The target is a GIY-YIG domain-containing protein from Clostridiaceae, possibly just one domain of it: MSRVVYYHKNFKVLKVGFTDYVVVRKHQSSYSQHSHLKSLHGAINLIKLIDSGRLPESDYLKESARRILKEKEFYSLKPA

The starting design is a 90-residue minibinder: MSKAEQFEEAVEAFYAFVKRPEKAKKLSKEAKKKLKIISPKLDILDGYLNEFWGGKEKDPELREKYKKVKYEVIEVYKEIREELLRVINQ

Backbone model:
Amino acid sequence: MSRVVYYHKNFKVLKVGFTDYVVVRKHQSSYSQHSHLKSLHGAINLIKLIDSGRLPESDYLKESARRILKEKEFYSLKPA
Amino acid sequence: MSKAEQFEEAVEAFYAFVKRPEKAKKLSKEAKKKLKIISPKLDILDGYLNEFWGGKEKDPELREKYKKVKYEVIEVYKEIREELLRVINQ
């Protein structure tokens, strides 16, 4: 069973298992295709990075950001 | 509990109080002081994560610095853990 463990603006972090976190947009109906992070602190930092207008260099985290953001929002981000 | 579990619990507790200032006001002076010690350490860890994501993820010296600050957070959190959990569940 998942629970919200952090939120900021339109983003939240769900704990979906033991050391298993997913960043989602507030009203997203599914997270089955989202990247799973093993660190709450890392999940929060992803939100902070996105909020500051920057995109992580990792392809895995870029795909997570792509799933969280609308297309226009995603392509407005600058490399971290 | 493993060090990873203790750290994740500490981070979760810290941000629970950041998001609920009315509960943070109920904390003892000591607990408030310890949270103020944890806060800048989390900022330091954010910086290391950004360096990791910027291409330094396998730098052993940087990973050791990250681990050291992570353990510092755990040790400070242990001193106030019981109070934080009690107050957040009120």

The site has two neighbouring parts. One is a target helix carrying Leu40, His41, Gly42, Ile44, Asn45, Leu46, Lys48 and Leu49, with Leu61 close by. The other is a stretch of strands and loops that includes Arg3, Val5, Tyr6, Tyr7, Phe18 and Tyr21. The binder's first helix lies across the strands and the beginning of the target helix, while its third helix runs along that target helix.

All structures and outcomes here come from structure prediction, and none has been measured. Each round makes one or more replacements in the best design so far, which I call the reference.

Round 1. Once E8A is introduced, the predicted interaction with the target weakens. Binder Glu8, in the first helix, rests against target Ser39 and Leu40 and hydrogen-bonds to the Leu40 backbone. With alanine, the model cannot place the binder with confidence. A methyl group has little reach and no polar atoms, which probably accounts for the loss. Glu8 stays.

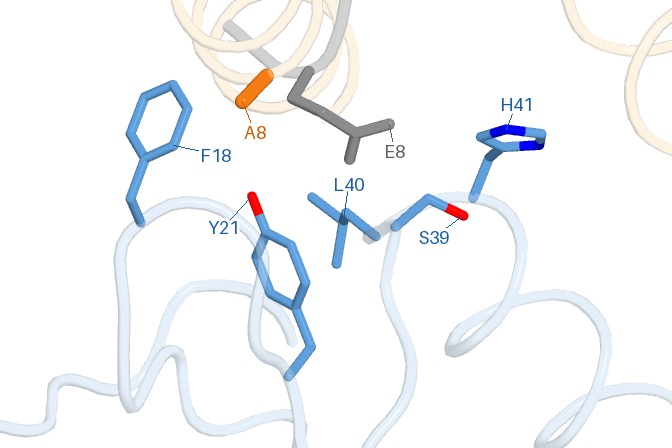
E8A, with the old side chain in gray, the new one in orange, and target Phe18, Tyr21, Ser39, Leu40 and His41 in blue. In every panel, a dashed line is a polar contact in that particular model; the text goes by what most predictions agree on, which may be fewer bonds.

Round 2. For the E5I/D46S variant, we'd expect binding to be much stronger than the reference's. In the binder's first helix, Ile5 lies against target Phe18 as Glu5 did, offering the ring a more hydrophobic partner. In the third helix, Asp46 had a hydrogen bond to target His41 and a salt bridge to target Lys48. Ser46 gives up the bridge and bonds to both His41 and Asn45 of the target.

Elsewhere, binder Glu8 gains a bond to the target His41 backbone, and binder Leu45 eases away from that histidine. This round cannot divide the credit between the replacements, and both go into the new reference.

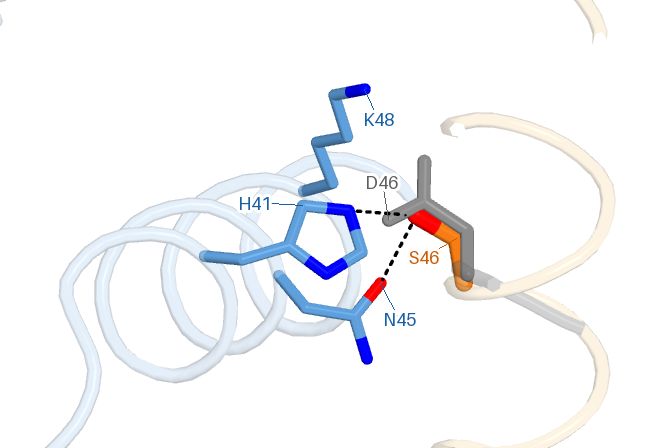
D46S beside target His41, Asn45 and Lys48.

Round 3. The replacement here is S46N, and predicted binding worsens. Asparagine keeps the hydrogen bond to target His41 but loses the one serine makes to target Asn45. My reading is that a small hydroxyl fits between these residues better than a bulkier amide does. Ser46 is kept.

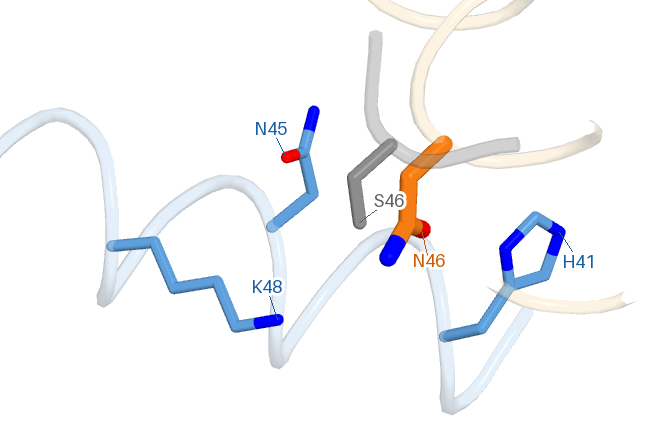
S46N with target His41, Asn45 and Lys48.

Round 4. From what the model says, K19T likely has little effect on binding. Binder Lys19, in the first helix, lies along target Tyr6 and Tyr7 and bonds to the Tyr7 backbone, whereas the shorter threonine only grazes them.

Other contacts shift too. Binder Glu8 trades its bond to target Ser39 for one to target Tyr21 and stops leaning on target Leu40. Binder Phe7 leaves target His41, and binder Glu12 gains a salt bridge to target Lys15. The gains and losses may cancel, and the reference keeps Lys19.

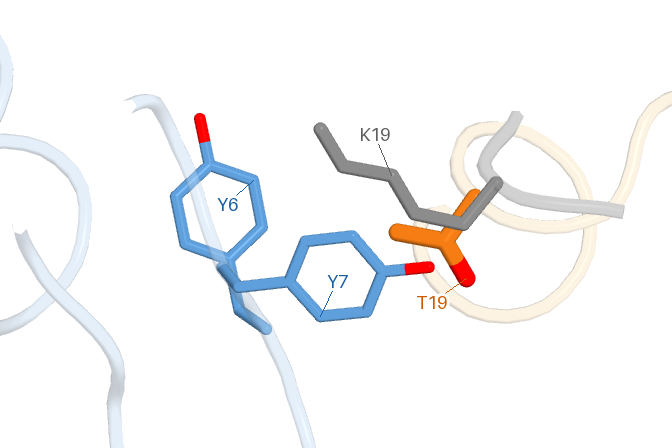
K19T next to target Tyr6 and Tyr7.

Round 5. In this binder, Y15M/L45Q is predicted to reduce binding sharply. Binder Tyr15 spans both parts of the site, with its ring against target Tyr6 and Ile44 and a hydrogen bond to target Lys48. Binder Leu45 only brushes target His41. The variant has no reliable bound structure. Methionine lacks both ring and hydroxyl, and glutamine makes a hydrophobic position polar, so either could be responsible. Neither is kept.

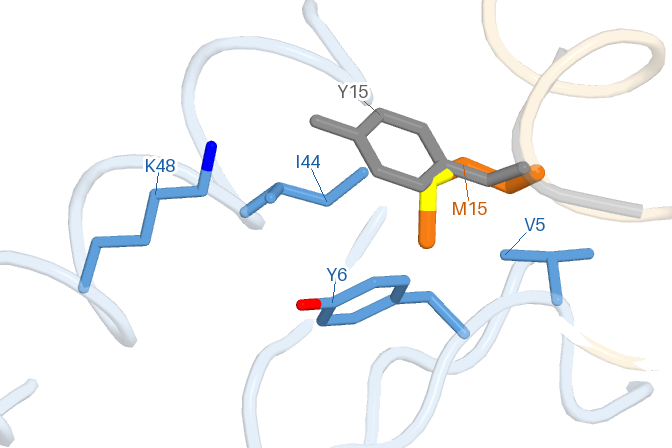
Y15M, overlaid on the earlier design's pose, with target Val5, Tyr6, Ile44 and Lys48.

Round 6. L49S likely makes this a far looser binder than the reference, according to the model. The binder's Leu49, in the third helix, sits against target His41 and Asn45, and with serine there is no confident docking. Leucine plausibly fills the space over these residues and shelters their hydrogen bonds from water, which a small polar group cannot do. The leucine stays.

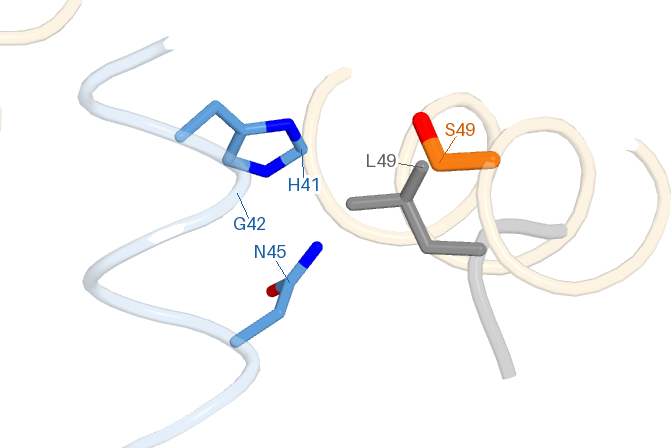
L49S facing target His41, Gly42 and Asn45.

Round 7. Once E8M/L42E is introduced, the modelled interaction weakens greatly. In the reference, binder Glu8 hydrogen-bonds to target Ser39 and to the backbone of target Leu40 and His41, while binder Leu42 bonds to His41 through its own backbone. The variant's placement is uncertain. Methionine cannot reproduce glutamate's polar contacts, and a charge at position 42 might disturb the binder's packing, but the effects cannot be separated. Both are dropped.

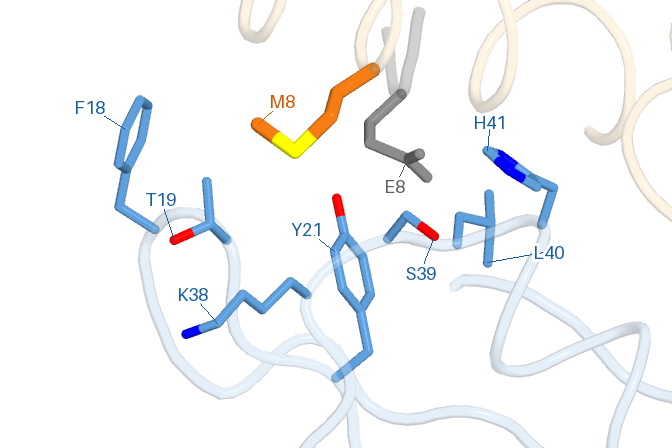
E8M among target Tyr21, Lys38, Ser39, Leu40 and His41.

Round 8. For L45M/L49A, we'd expect much weaker binding than the reference's. Alanine removes most of the side chain that binder Leu49 sets against target His41 and Asn45, and the model finds no convincing complex. That agrees with L49S, although the methionine at binder position 45, where leucine hardly meets the target, may contribute. The reference is unchanged.

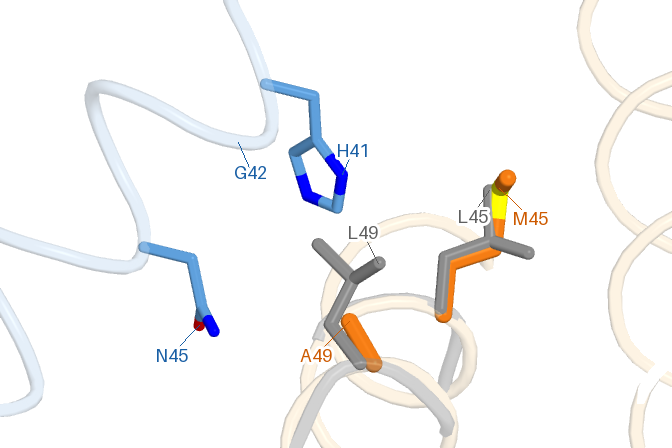
L45M/L49A, overlaid on the earlier design's pose, with target His41, Gly42 and Asn45.

Round 9. This time the replacement is L45N alone, and predicted binding worsens severely. The binder is no longer placed reliably, which the faint contact between its Leu45 and target His41 does not explain. Perhaps the leucine supports the binder's own fold, a job that would suit polar, helix-disfavouring asparagine poorly. Leu45 remains.

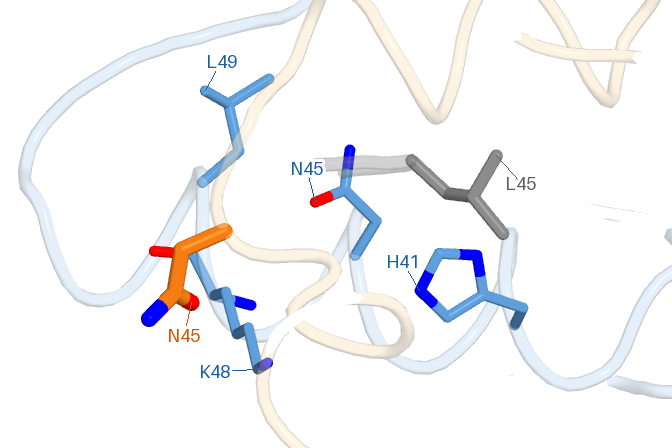
L45N, overlaid on the earlier design's pose, near target His41, Asn45, Lys48 and Leu49.

Round 10. From what the model says, V11M/E12Q likely diminishes binding a great deal. In the first helix, binder Val11 nestles against target Leu40 and His41. Binder Glu12 forms a salt bridge with target Arg3 and touches target Val5 and Leu40. The variant gives no trustworthy arrangement to inspect. Methionine may crowd a space sized for valine, and glutamine removes the charge that pairs with arginine, but neither is tested alone or carried forward.

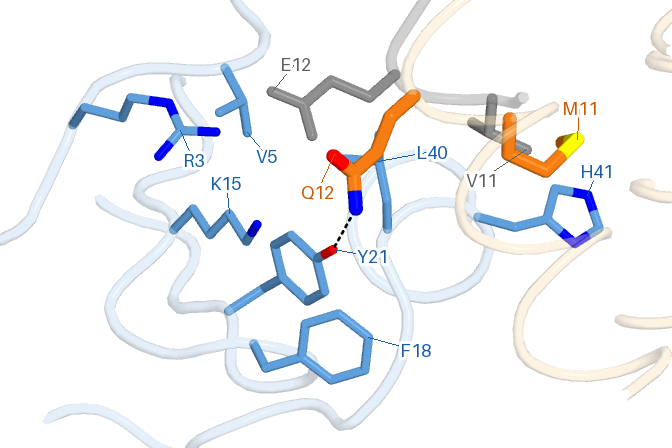
V11M/E12Q with target Arg3, Val5, Lys15, Leu40 and His41.

Round 11. In this binder, L42F does not appreciably alter predicted binding. Binder Leu42 meets target His41 through a backbone hydrogen bond, and Phe42 retains only a glancing contact with it. The position appears to accept another large hydrophobic residue, and that bond seems dispensable. With no gain, Leu42 stays.

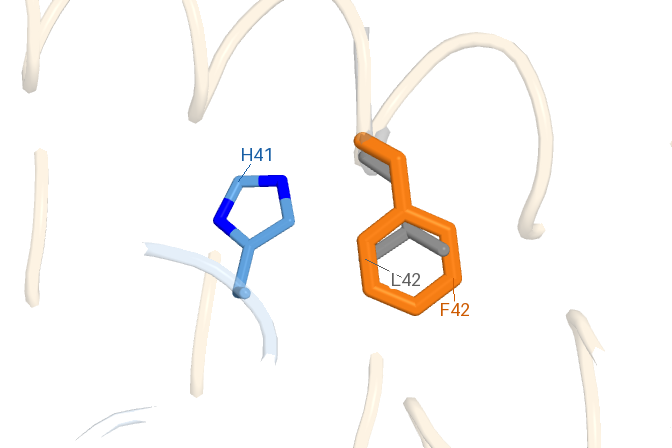
L42F beside target His41.

Round 12. Y15I likely makes the binder much looser than the reference, going by the prediction. No confident complex emerges, and here position 15 is changed alone. Isoleucine is hydrophobic but short and branched. It probably cannot span target Tyr6 and Ile44 as the tyrosine ring does, and it has no hydroxyl for target Lys48. Tyr15 is retained.

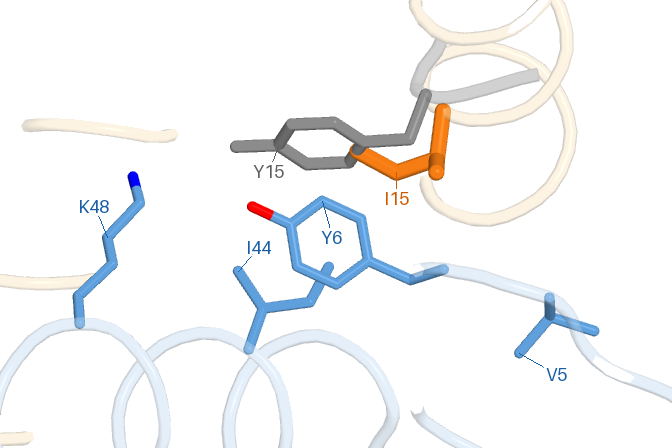
Y15I with target Val5, Tyr6, Ile44 and Lys48.

Round 13. Once V11S/W53L is introduced, the computed interaction weakens drastically. Binder Trp53, in the third helix, covers a broad patch formed by target Gly42, Asn45, Leu46, Leu49, Pro56 and Leu61, and its backbone bonds to that of target Glu57. Leucine offers much less surface, while serine removes the nonpolar bulk that binder Val11 presents to target Leu40 and His41. Either loss could explain why the model fails to settle on a binding mode. Both are discarded.

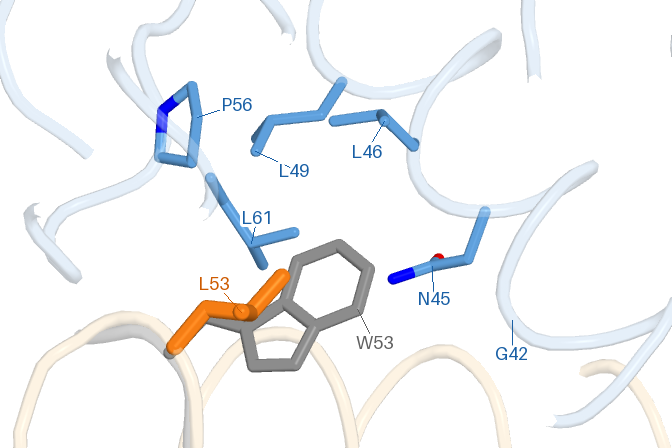
W53L against target Gly42, Asn45, Leu46, Leu49, Pro56 and Leu61.

Round 14. For the W53Y variant, we'd expect binding to be weaker than the reference's. Tyrosine still reaches target Leu49 and Leu61, but loses the rest of the patch and the backbone bond to target Glu57. This suggests that the breadth of tryptophan's fused rings matters beyond simply being aromatic. Trp53 stays.

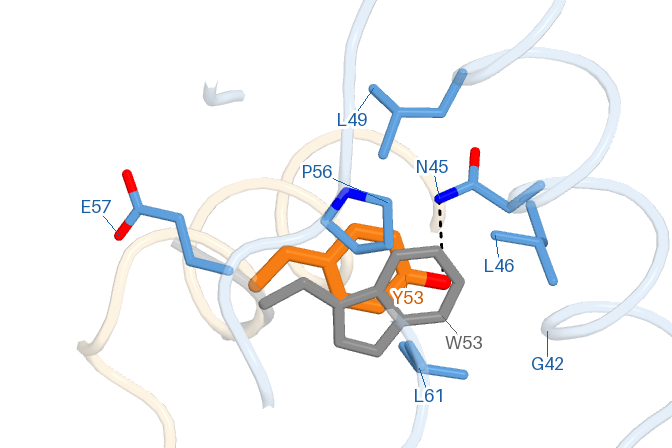
W53Y with target Gly42, Asn45, Leu46, Leu49, Pro56, Glu57 and Leu61.

Round 15. With E8W as the replacement, predicted binding worsens greatly. Binder Glu8 tucks against target Ser39 and Leu40 and bonds to the backbone where the target helix begins. With tryptophan, the binder's position becomes uncertain. The large ring is probably a poor match for this polar spot, so the reference keeps Glu8.

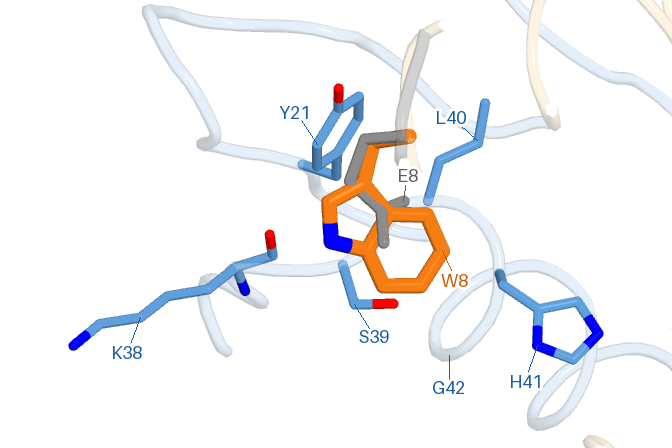
E8W, overlaid on the earlier design's pose, with target Tyr21, Lys38, Ser39, Leu40 and His41.

Round 16. From what the model says, K19Q likely enhances binding. Gln19 keeps lysine's contact with target Tyr6 and its bond to the target Tyr7 backbone, though it no longer rests against Tyr7. Binder Glu12 gains a salt bridge to target Lys15, but that also appears with K19T, which brings no benefit. One interpretation is that shedding the positive charge helps, provided the side chain still reaches the target backbone, as glutamine does and threonine does not. K19Q joins the reference.

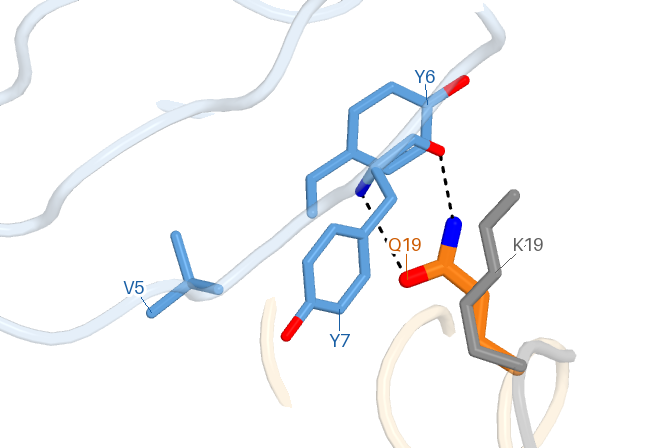
K19Q alongside target Val5, Tyr6 and Tyr7.

Round 17. In this binder, S46D/N50E is expected to reduce binding substantially. In the current reference, binder Ser46 bonds to target His41, and binder Asn50 to target Asn45. Asp46 bonds to both of those target residues and forms a salt bridge with target Lys48, while Glu50 leaves Asn45 to pair with target Arg54.

These contacts look favourable and do not explain the result. The cost of stripping water from the carboxylates may outweigh the new bridges, but that is conjecture. Neither replacement is kept.

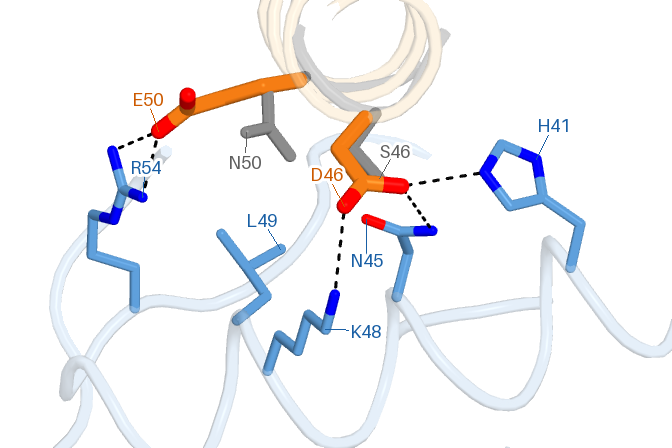
S46D/N50E with target His41, Asn45, Lys48, Leu49 and Arg54.

Round 18. E8N likely makes this a tighter binder than the reference, by the model's estimate. Asn8 gives up glutamate's bonds to target Ser39 and the His41 backbone, but keeps the one to the target Leu40 backbone. It adds a bond to the target Lys38 backbone and settles against target Tyr21. The backbone bond from binder Leu42 to target His41 also returns.

A compact amide can both donate and accept hydrogen bonds, which may suit this exposed backbone better than glutamate does, and better than alanine, methionine or tryptophan. E8N is carried forward.

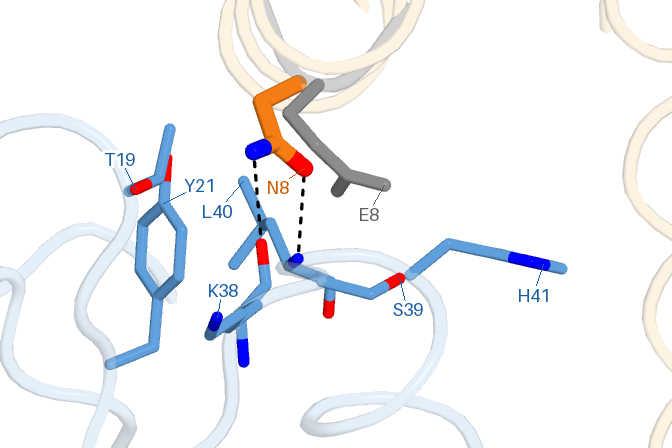
E8N among target Thr19, Tyr21, Lys38, Ser39, Leu40 and His41.

Round 19. The replacement is I5E, and predicted binding holds about level. Either side chain lies against target Phe18, so this contact seems undemanding. Because this undoes half of round 2 at no clear cost, D46S probably supplied most of that gain, although the surrounding sequence has since changed. The reference keeps Ile5.

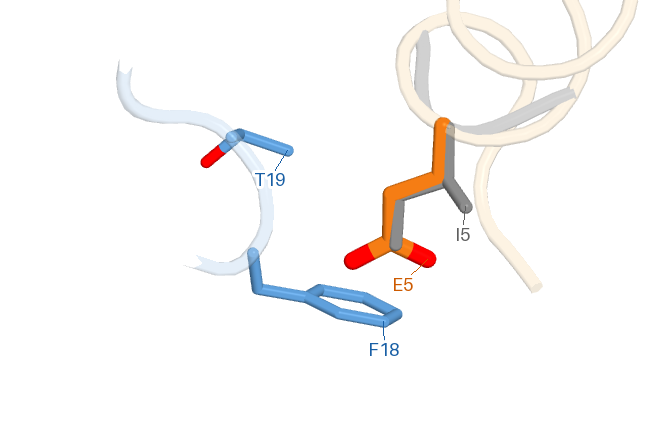
I5E beside target Phe18 and Thr19.

The best design overall carries E5I/E8N/K19Q/D46S. Its interface is modelled with confidence, and it is predicted to bind far better than the start.

Its sequence is: MSKAIQFNEAVEAFYAFVQRPEKAKKLSKEAKKKLKIISPKLDILSGYLNEFWGGKEKDPELREKYKKVKYEVIEVYKEIREELLRVINQ

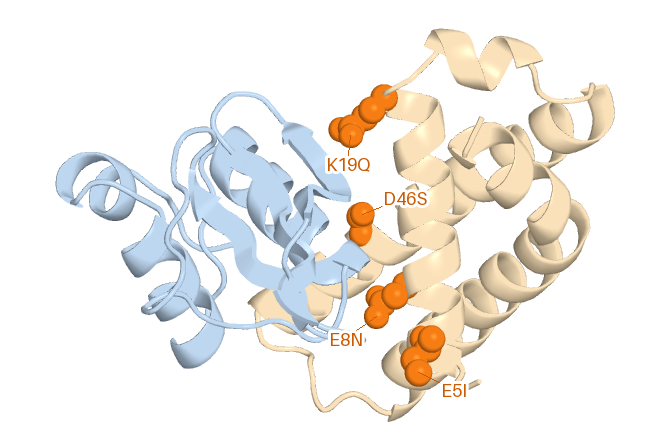
The whole final complex, with the target in pale blue, the binder in pale orange and the side chains that differ from the start as orange spheres.

Against this target, the predictions favour a binder that surrounds target His41 and Asn45 while also reaching the strands. On the binder's first helix, they favour a small amide at position 8 for the backbone around target Lys38 and Leu40, tyrosine at 15 to span target Tyr6 and Ile44, and glutamine at 19 for the target Tyr7 backbone. Binder Val11 and Glu12 look worth keeping, though they are only changed in paired replacements. Position 5 accepts either isoleucine or glutamate.

On the binder's third helix, the predictions favour serine at 46, leucine at 49 over target His41 and Asn45, and tryptophan at 53 across the patch around target Leu46, Leu49 and Leu61. They also favour keeping binder Leu45 despite its slight contact, while position 42 takes leucine or phenylalanine. They argue against shrinking the side chains at binder positions 15, 49 and 53, making 45 polar, putting alanine or a bulky hydrophobic residue at 8, and placing acids at both 46 and 50, even when those acids form salt bridges.